Antibody Fv design against PTS glucose transporter subunit IIB

The binder covers a mostly helical face of PTS glucose transporter subunit IIB, together with a neighboring strand and the adjoining loops. The helices present a mix of acidic, basic and neutral side chains, while the strand is hydrophobic.

Target sequence: MTKQMTKIIFLTIITLGFIWIKWNKEKKAKNTIYQSNKLPFKVEQLVSALGTKENIDNFEVKISRLVVTVKSNNKVDTEALKELKGVSGILLSSSKVSITLGEYANETLRQLEQQVK

Starting Fv: VH: DVQLQESGPSLVKPSQTLSLTCSVTGDSVSDYRWSWIRKFPGNRLEYMGFVRPDGSAGYNPSLKSRISITRDTSKNQYYLDLNSVTTEDTATYYCANNNMDYWGQGTLVTVSA VL: DIVLTQSPATLSVTPGNSVSLSCRASQSVEFFLHWYQQKSHESPRLLIKYATMLFSGIPSRFSGSGSGTDFTLSINSVETEDFGMYFCQQSNSSPRTFGGGTKLEIK

Computed backbone of the complex, before any changes:
Amino acid sequence: MTKQMTKIIFLTIITLGFIWIKWNKEKKAKNTIYQSNKLPFKVEQLVSALGTKENIDNFEVKISRLVVTVKSNNKVDTEALKELKGVSGILLSSSKVSITLGEYANETLRQLEQQVK
Amino acid sequence: DVQLQESGPSLVKPSQTLSLTCSVTGDSVSDYRWSWIRKFPGNRLEYMGFVRPDGSAGYNPSLKSRISITRDTSKNQYYLDLNSVTTEDTATYYCANNNMDYWGQGTLVTVSA
Amino acid sequence: DIVLTQSPATLSVTPGNSVSLSCRASQSVEFFLHWYQQKSHESPRLLIKYATMLFSGIPSRFSGSGSGTDFTLSINSVETEDFGMYFCQQSNSSPRTFGGGTKLEIK
């Protein structure tokens, strides 16, 4: 969505002053500029869809994706994950679930750390 | 290893309710969604629905008014009830786990007068 | 409902030859397409998960390819134990649906 990209660029420009200076000095691969501090879903729904906290071994954010290591792939409810507002993609392997969350990735990580770790 | 076993009557009369039990060993019915599938004569497979860990269910819209899927965590079983059956409900009924990599052996249910 | 159309309906093959089975979806299922084998009087057996992932314990002569709407199950050097029905199944959209099947039989 070009609209989403335009909003991200616009918000970056609005945050002027010393943020502008830091941005110019950080011309290397700093990740997505905008990250939401609110989720359009309850993190409890995500944990349930991943097979509860007992099924979660580890999780991390890579840019706009939450990557979750699980004990059993069979306990992951991919249909429920796809129904969560803010999820735009899911990739599965035998032990990992990668969830594309875009602007919601960092806040999801923060809330998971409070509920699981 | 997960094992599933269907049980229930093999013959049901039209207009009655078809009721089946799936007994699960090696995994818990409260851990993830569990499914019912049926295979008609002529090799057509139909996904009927599932029950979630919280006890809620999801159903194929073609069966929505007639189907109920429930579970009993203390017995590690889940159930299929299909109301108002007709001869067109004659099929082999399977239970399966979420990924459908473990299936029961199947039970043939015949609907006839 | 997403309709999965399998072709051909029947495929006759001499053991040792290779075959390809087609599954076409009425709308995109991304990679949420799975392949099953079912022999007479047996339950379905999962072969391929998520279009291309060979399931544990399945011989490497089986492989899957495709994404979106067009999918292929390939069997390299068919063995006599491979004869039976093959079904594709999608889990992209509720309800989950199956294809009509391809019967693989000895020529």

Every structure and binding effect described here is computed rather than measured. Binder residues are marked HC for the heavy chain or LC for the light chain, and unmarked residues belong to the target. Numbering runs sequentially along each chain and follows no antibody scheme. Each round modifies the reference, the best design so far, and is compared with it.

Round 1 makes the substitutions HC Y32F/LC Y50R. HC Tyr32 rests against Lys75, and LC Tyr50 against Leu92. The variant scores far below the reference. It has no reliable modelled pose, so the contacts cannot show whether the missing hydroxyl or the new charge beside a leucine matters more.

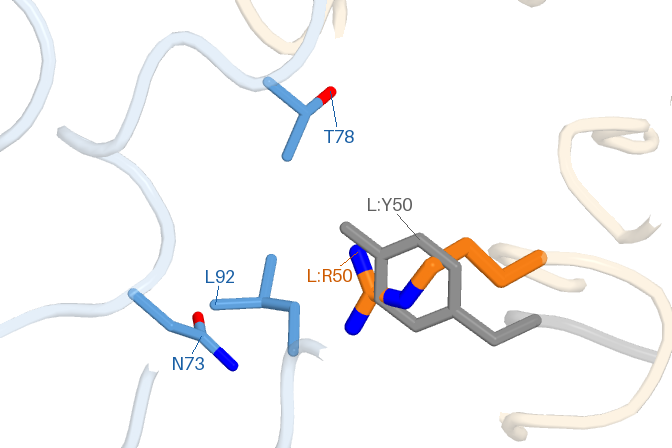
LC Y50R near Asn73, Thr78 and Leu92, with the old side chain in gray, the new one in orange and target residues in blue. The close-ups each come from a single predicted structure, whose polar contacts are dashed; the text goes by what most predictions agree on, which may be fewer bonds.

Round 2 tries HC D31H/LC R96Y. Both original residues form salt bridges, HC Asp31 with Lys75 and LC Arg96 with Glu79. Computed binding goes down sharply, and the placement of the Fv becomes uncertain. Lost charge pairing is a plausible cause, at either site or both.

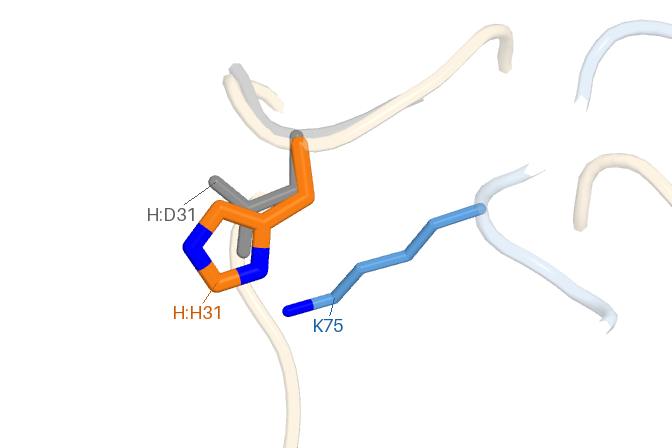
HC D31H beside Lys75, with the variant laid onto the reference pose.

Round 3 combines HC D27L/HC R33K in CDR-H1. HC Asp27 only grazes Lys75, whereas HC Arg33 lies against Asp77 and forms a salt bridge with it. The pair ranks far worse and gives no dependable structure. Lysine keeps the charge but lacks arginine's broad hydrogen-bonding end, which may matter, though the leucine could also contribute.

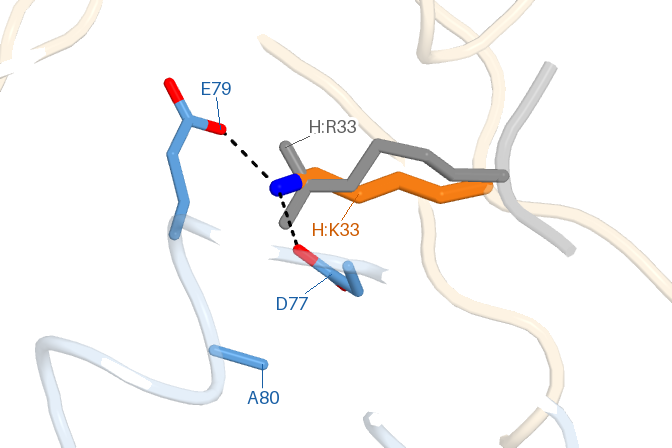
HC R33K with Asp77, Glu79 and Ala80.

Round 4 introduces HC N98D/LC Y50V. HC Asn98, in CDR-H3, hydrogen-bonds to the backbone of Val76, and LC Tyr50, in CDR-L2, covers Leu92. This design is predicted to bind far worse. Its contacts are unresolved, but aspartate lacks the amide's hydrogen-bond donor and valine has much less reach than tyrosine, so either could be costly.

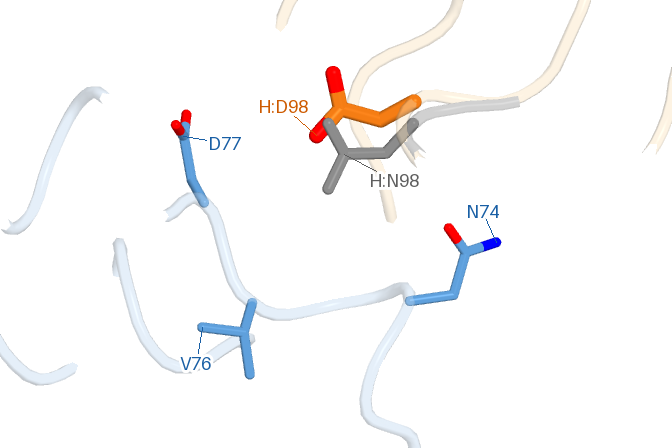
HC N98D near Asn74, Val76 and Asp77, superimposed on the reference pose.

Round 5 tests HC N97K/LC R96K. HC Asn97 brushes Asn74, while LC Arg96, in CDR-L3, pairs with Glu79. The result ranks worse, with no trustworthy pose to explain it. Keeping a positive charge at LC position 96 is not enough in this combination.

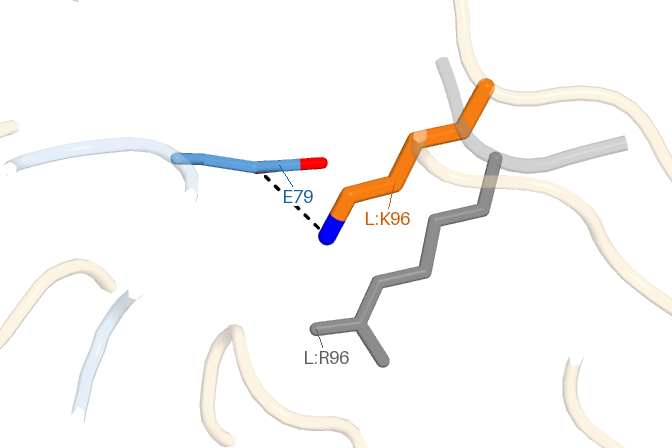
LC R96K beside Glu79.

Round 6 makes HC R33K/LC M53L, changing the arginine paired with Asp77 and the CDR-L2 methionine that leans on Ser93. The substitutions are expected to hurt greatly, and the binding geometry is unclear. Because round 3 also contains HC R33K, suspicion falls on the lysine, although neither round isolates it.

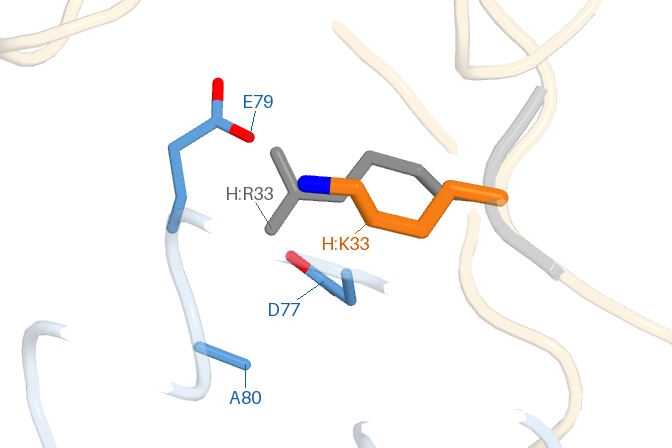
HC R33K near Asp77, Glu79 and Ala80, overlaid on the reference pose.

Round 7 tries LC F31Q in CDR-L1, where the phenylalanine makes only glancing contact with Ile90 and Leu91. Computed binding goes up, and the variant becomes the reference. LC Gln31 lies against Leu92 and hydrogen-bonds to its backbone, while HC Asp101 gains a hydrogen bond to Asn74. Even a hydrophobic strand has polar backbone groups, and the amide appears to use one that the ring could not.

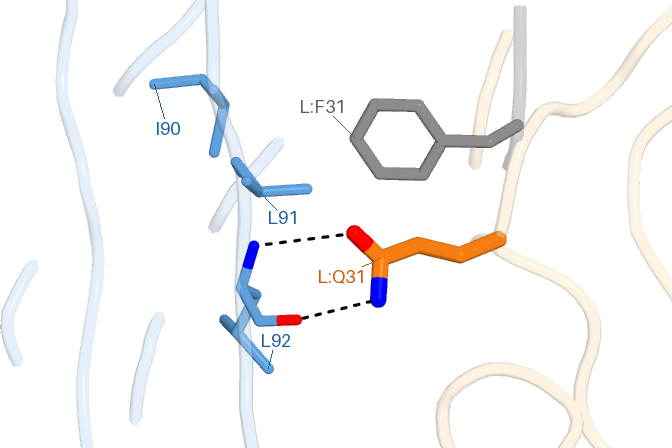
LC F31Q alongside Ile90, Leu91 and Leu92.

Round 8 tests HC R33H. In the current reference, HC Arg33 forms salt bridges with Asp77 and Glu83 and rests on Ala80. The variant scores far below it and cannot be placed with confidence. Here the loss belongs to one position: histidine is shorter and mostly neutral, and probably cannot span these acidic residues.

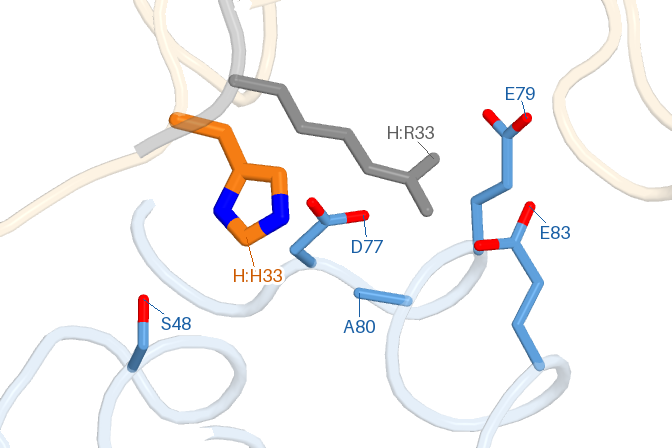
HC R33H with Ser48, Asp77, Glu79, Ala80 and Glu83.

Round 9 pairs HC R33I/LC S91R, replacing that same arginine and a CDR-L3 serine that just reaches Glu79. Predicted binding is far worse, and no clear pose emerges. Isoleucine offers nothing to Asp77 or Glu83, and an arginine added on the other chain does not appear to compensate.

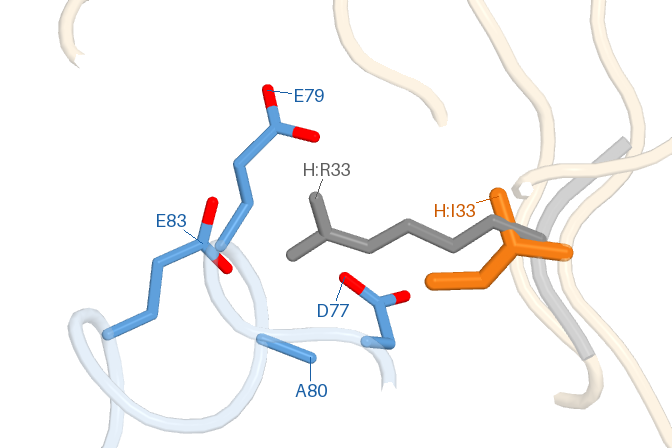
HC R33I near Asp77, Glu79, Ala80 and Glu83, laid onto the reference pose.

Round 10 makes LC R96Q, at the arginine that lies along Glu79 and forms a salt bridge with it. The design ranks worse. LC Gln96 holds Glu79 through a hydrogen bond, HC Arg33 picks up a salt bridge to that glutamate, and HC Asp101 loses its bond to Asn74. A neutral donor seems an incomplete replacement for arginine, even with help from the heavy chain.

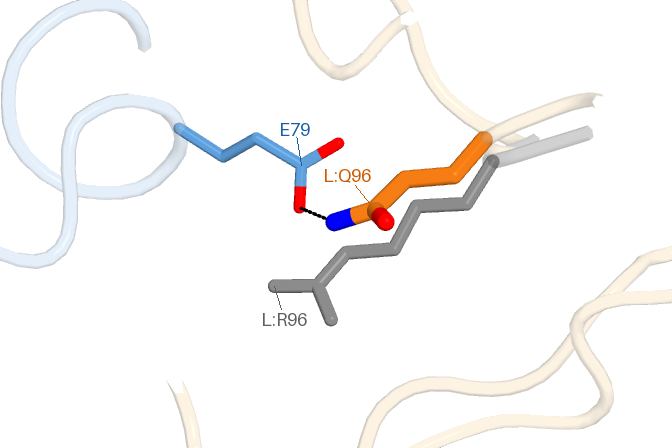
LC R96Q beside Glu79.

Round 11 introduces LC M53Y/LC S91H. LC Met53 sits against Ser93 and Ser94, and LC Ser91 lightly touches Glu79. Computed binding goes down. LC His91 hydrogen-bonds to Thr78 and presses on Glu79, but LC Tyr53 only skims Leu92, Ser93 and Ser94. The rigid ring may follow this loop less well than methionine, or the histidine may crowd its site despite the added contacts.

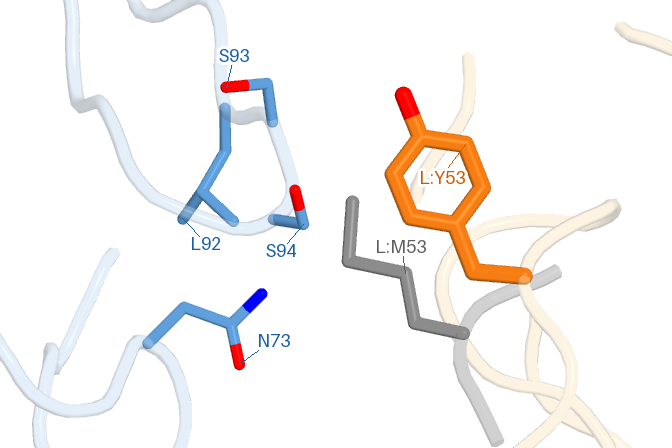
LC M53Y with Asn73, Leu92, Ser93 and Ser94.

Round 12 combines LC F55Y/LC N92E. LC Phe55 rests against Asn74, and LC Asn92 hydrogen-bonds to Lys82. The variant scores far above the reference, and both substitutions carry forward. LC Glu92 now forms a salt bridge with Lys82, while LC Tyr55 stays against Asn74. HC Asn99 trades its hydrogen bond to the Asn74 backbone for another to the same residue, and the bonds from HC Asp31 to Ser48 and HC Asp101 to Asn74 disappear. The new charge pair is an attractive explanation, but its share is not isolated.

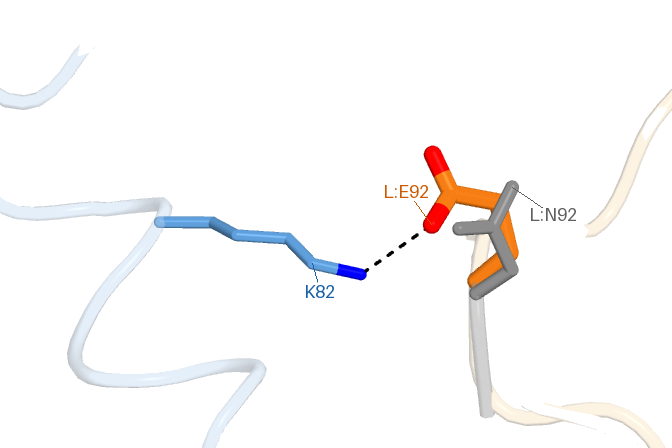
LC N92E beside Lys82.

Round 13 tries HC Y32V/LC E92M. HC Tyr32 now lies over Gly51 and Thr52, and LC Glu92 pairs with Lys82. This design is predicted to bind far worse. HC Val32 contacts Lys75 instead, and LC Met92 holds Lys82 only through a backbone hydrogen bond. HC Arg33 loses Ala80 and Glu83, and LC Tyr50 loses Thr78. New links from HC Asp27 to Lys75, HC Asn98 to Val76 and LC Ser91 to Lys82 suggest a shifted interface that fails to repay those losses.

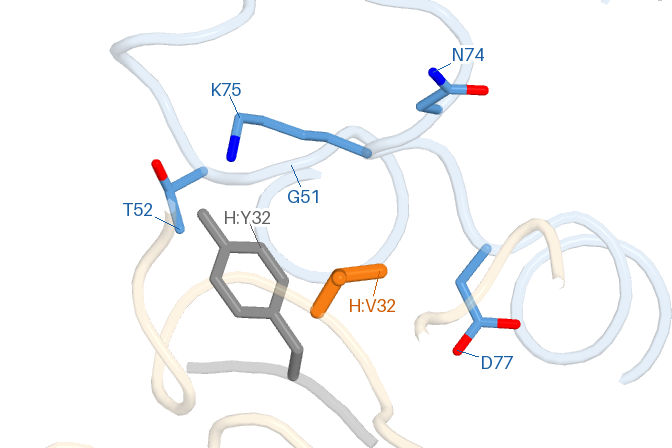
HC Y32V with Gly51, Thr52, Asn74, Lys75 and Asp77.

Round 14 tests HC Y32N/LC R96E, changing the tyrosine over Gly51 and Thr52 and the arginine paired with Glu79. It ranks far worse, without a credible pose. Repulsion between LC Glu96 and Glu79 is a likely factor, and losing the ring may add to it.

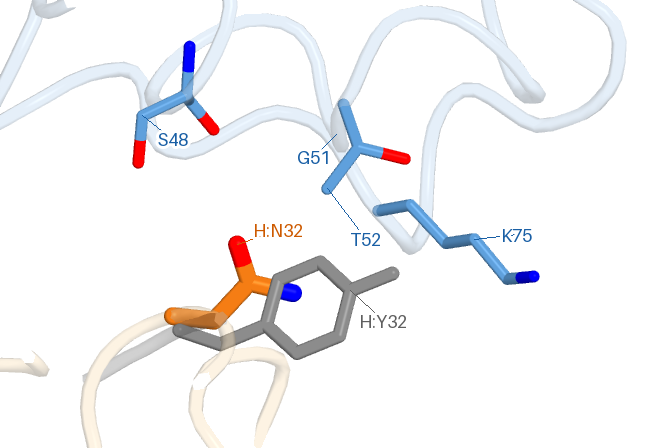
HC Y32N near Ser48, Gly51, Thr52 and Lys75, superimposed on the reference pose.

Round 15 makes LC M53S/LC S91R. LC Met53 contacts Ser93, while LC Ser91 is at the fringe of Glu79 and Lys82. The pair is expected to hurt. LC Ser53 has no lasting contact, and LC Arg91 merely grazes Glu79. LC Gln31 loses its bond to the Leu92 backbone and LC Tyr50 leaves Thr78, although HC Tyr32 gains interactions with Gly51 and Lys75, and LC Lys49 bonds to Asn74. A looser fit along the strand may account for the decline.

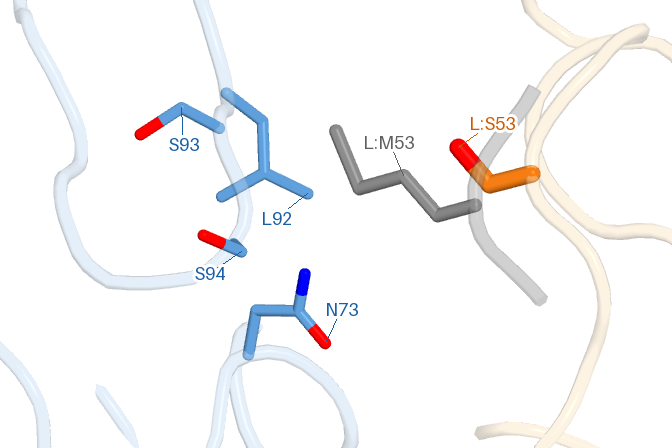
LC M53S with Asn73, Leu92, Ser93 and Ser94.

Round 16 introduces HC D31K/HC D54L. By this stage HC Asp31 only brushes Ser48, and HC Asp54, in CDR-H2, has no consistent target contact. The design ranks better and becomes the reference. HC Lys31 settles against Thr52, while HC Leu54 still has no stable partner. Removing negative charge may suit a surface bearing Glu54 and other acidic residues, but the contacts explain little and single out neither substitution.

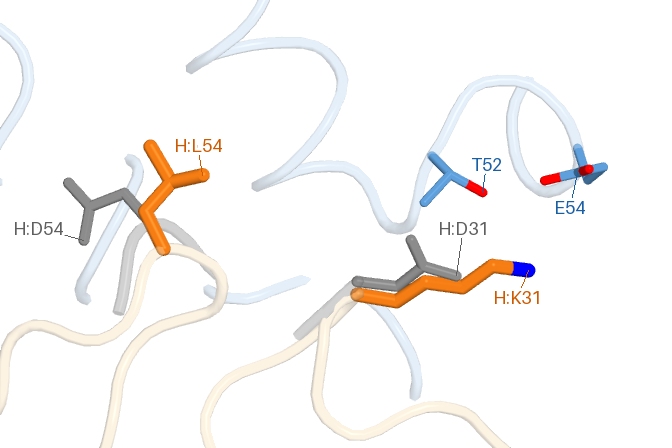
HC D31K/HC D54L with target residues Thr52 and Glu54.

Round 17 tries LC R96N at the salt bridge with Glu79. Computed binding goes down steeply. LC Asn96 hydrogen-bonds to Glu79, and HC Arg33 also engages that glutamate while leaving Ala80. HC Asn99 loses its bond to Asn74, and the HC Lys31 backbone gains one to Ser48. As with glutamine, a neutral amide seems unable to supply arginine's combination of charge and reach.

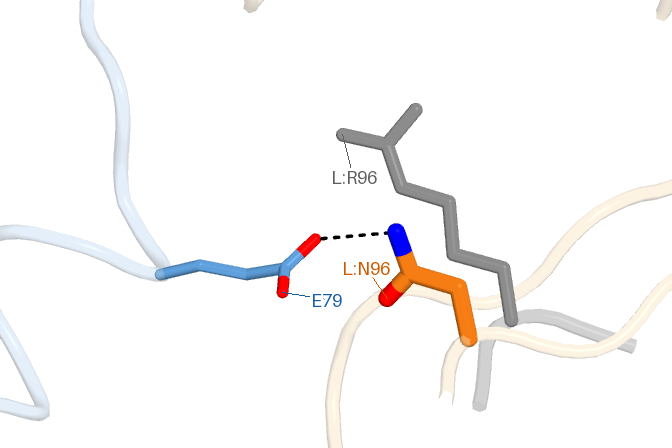
LC R96N beside Glu79.

Round 18 tests LC Y55N, where the tyrosine rests against Asn74. The variant scores about level with the reference, which stays in place. LC Asn55 hydrogen-bonds to Asn74, as does HC Asp101, and LC Lys49 bonds to Asn73 and Asn74, while HC Asn99 loses its bond there. Polar contacts can apparently stand in for the ring at this site.

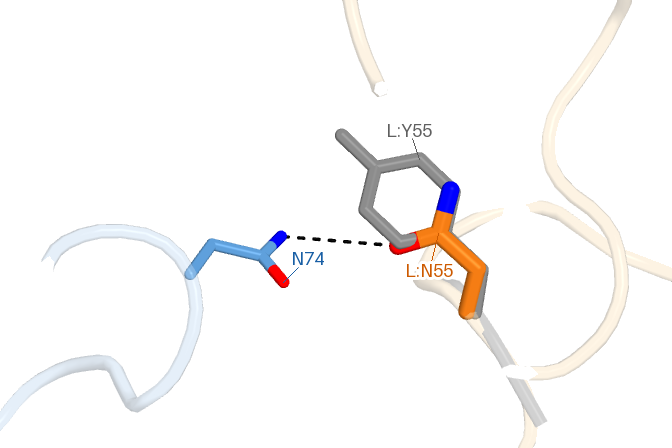
LC Y55N beside Asn74.

The best design overall comes from round 16 and carries HC D31K/HC D54L/LC F31Q/LC F55Y/LC N92E. It is predicted to bind far better than the start, and its interface is modelled with confidence.

Final Fv: VH: DVQLQESGPSLVKPSQTLSLTCSVTGDSVSKYRWSWIRKFPGNRLEYMGFVRPLGSAGYNPSLKSRISITRDTSKNQYYLDLNSVTTEDTATYYCANNNMDYWGQGTLVTVSA VL: DIVLTQSPATLSVTPGNSVSLSCRASQSVEQFLHWYQQKSHESPRLLIKYATMLYSGIPSRFSGSGSGTDFTLSINSVETEDFGMYFCQQSESSPRTFGGGTKLEIK

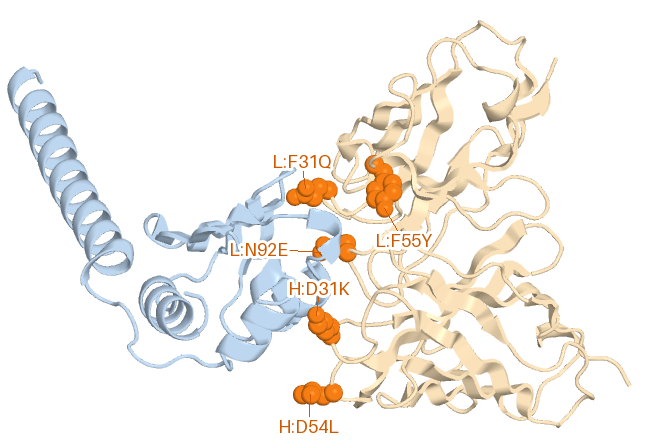
The whole final complex, with the target in pale blue, the binder in pale orange and side chains that differ from the start as orange spheres.

The predictions favor a binder that matches the charges on the helical face. They call for arginine at HC position 33, reaching Asp77 and Glu83 across Ala80, and arginine at LC position 96, facing Glu79. Single substitutions support both, and every variant replacing either ranks worse, including those with lysine. HC Arg52 also pairs with Glu83 in the final model but is untested. Opposite Lys82, glutamate is favored at LC position 92, on evidence from paired substitutions.

Along the strand, the predictions favor glutamine at LC position 31 to engage the Leu92 backbone. Around it, LC Phe32 covers Thr78, Lys82 and Ile90, LC Tyr50 covers Thr78 and Leu92, and LC Met53 meets Ser93. Elsewhere, HC Tyr32 lies on Gly51 and HC Asn99 bonds to Asn74. These are sensible to keep, although LC Phe32 and HC Asn99 are never varied and the others change only in pairs. There is more freedom at LC position 55, which accepts tyrosine or asparagine, and at HC positions 31 and 54, where lysine and leucine together outrank the aspartates. The computed results argue against replacing HC Arg33 or LC Arg96 and, less firmly, against enlarging LC Ser91 or giving up HC Tyr32, LC Tyr50 or LC Met53.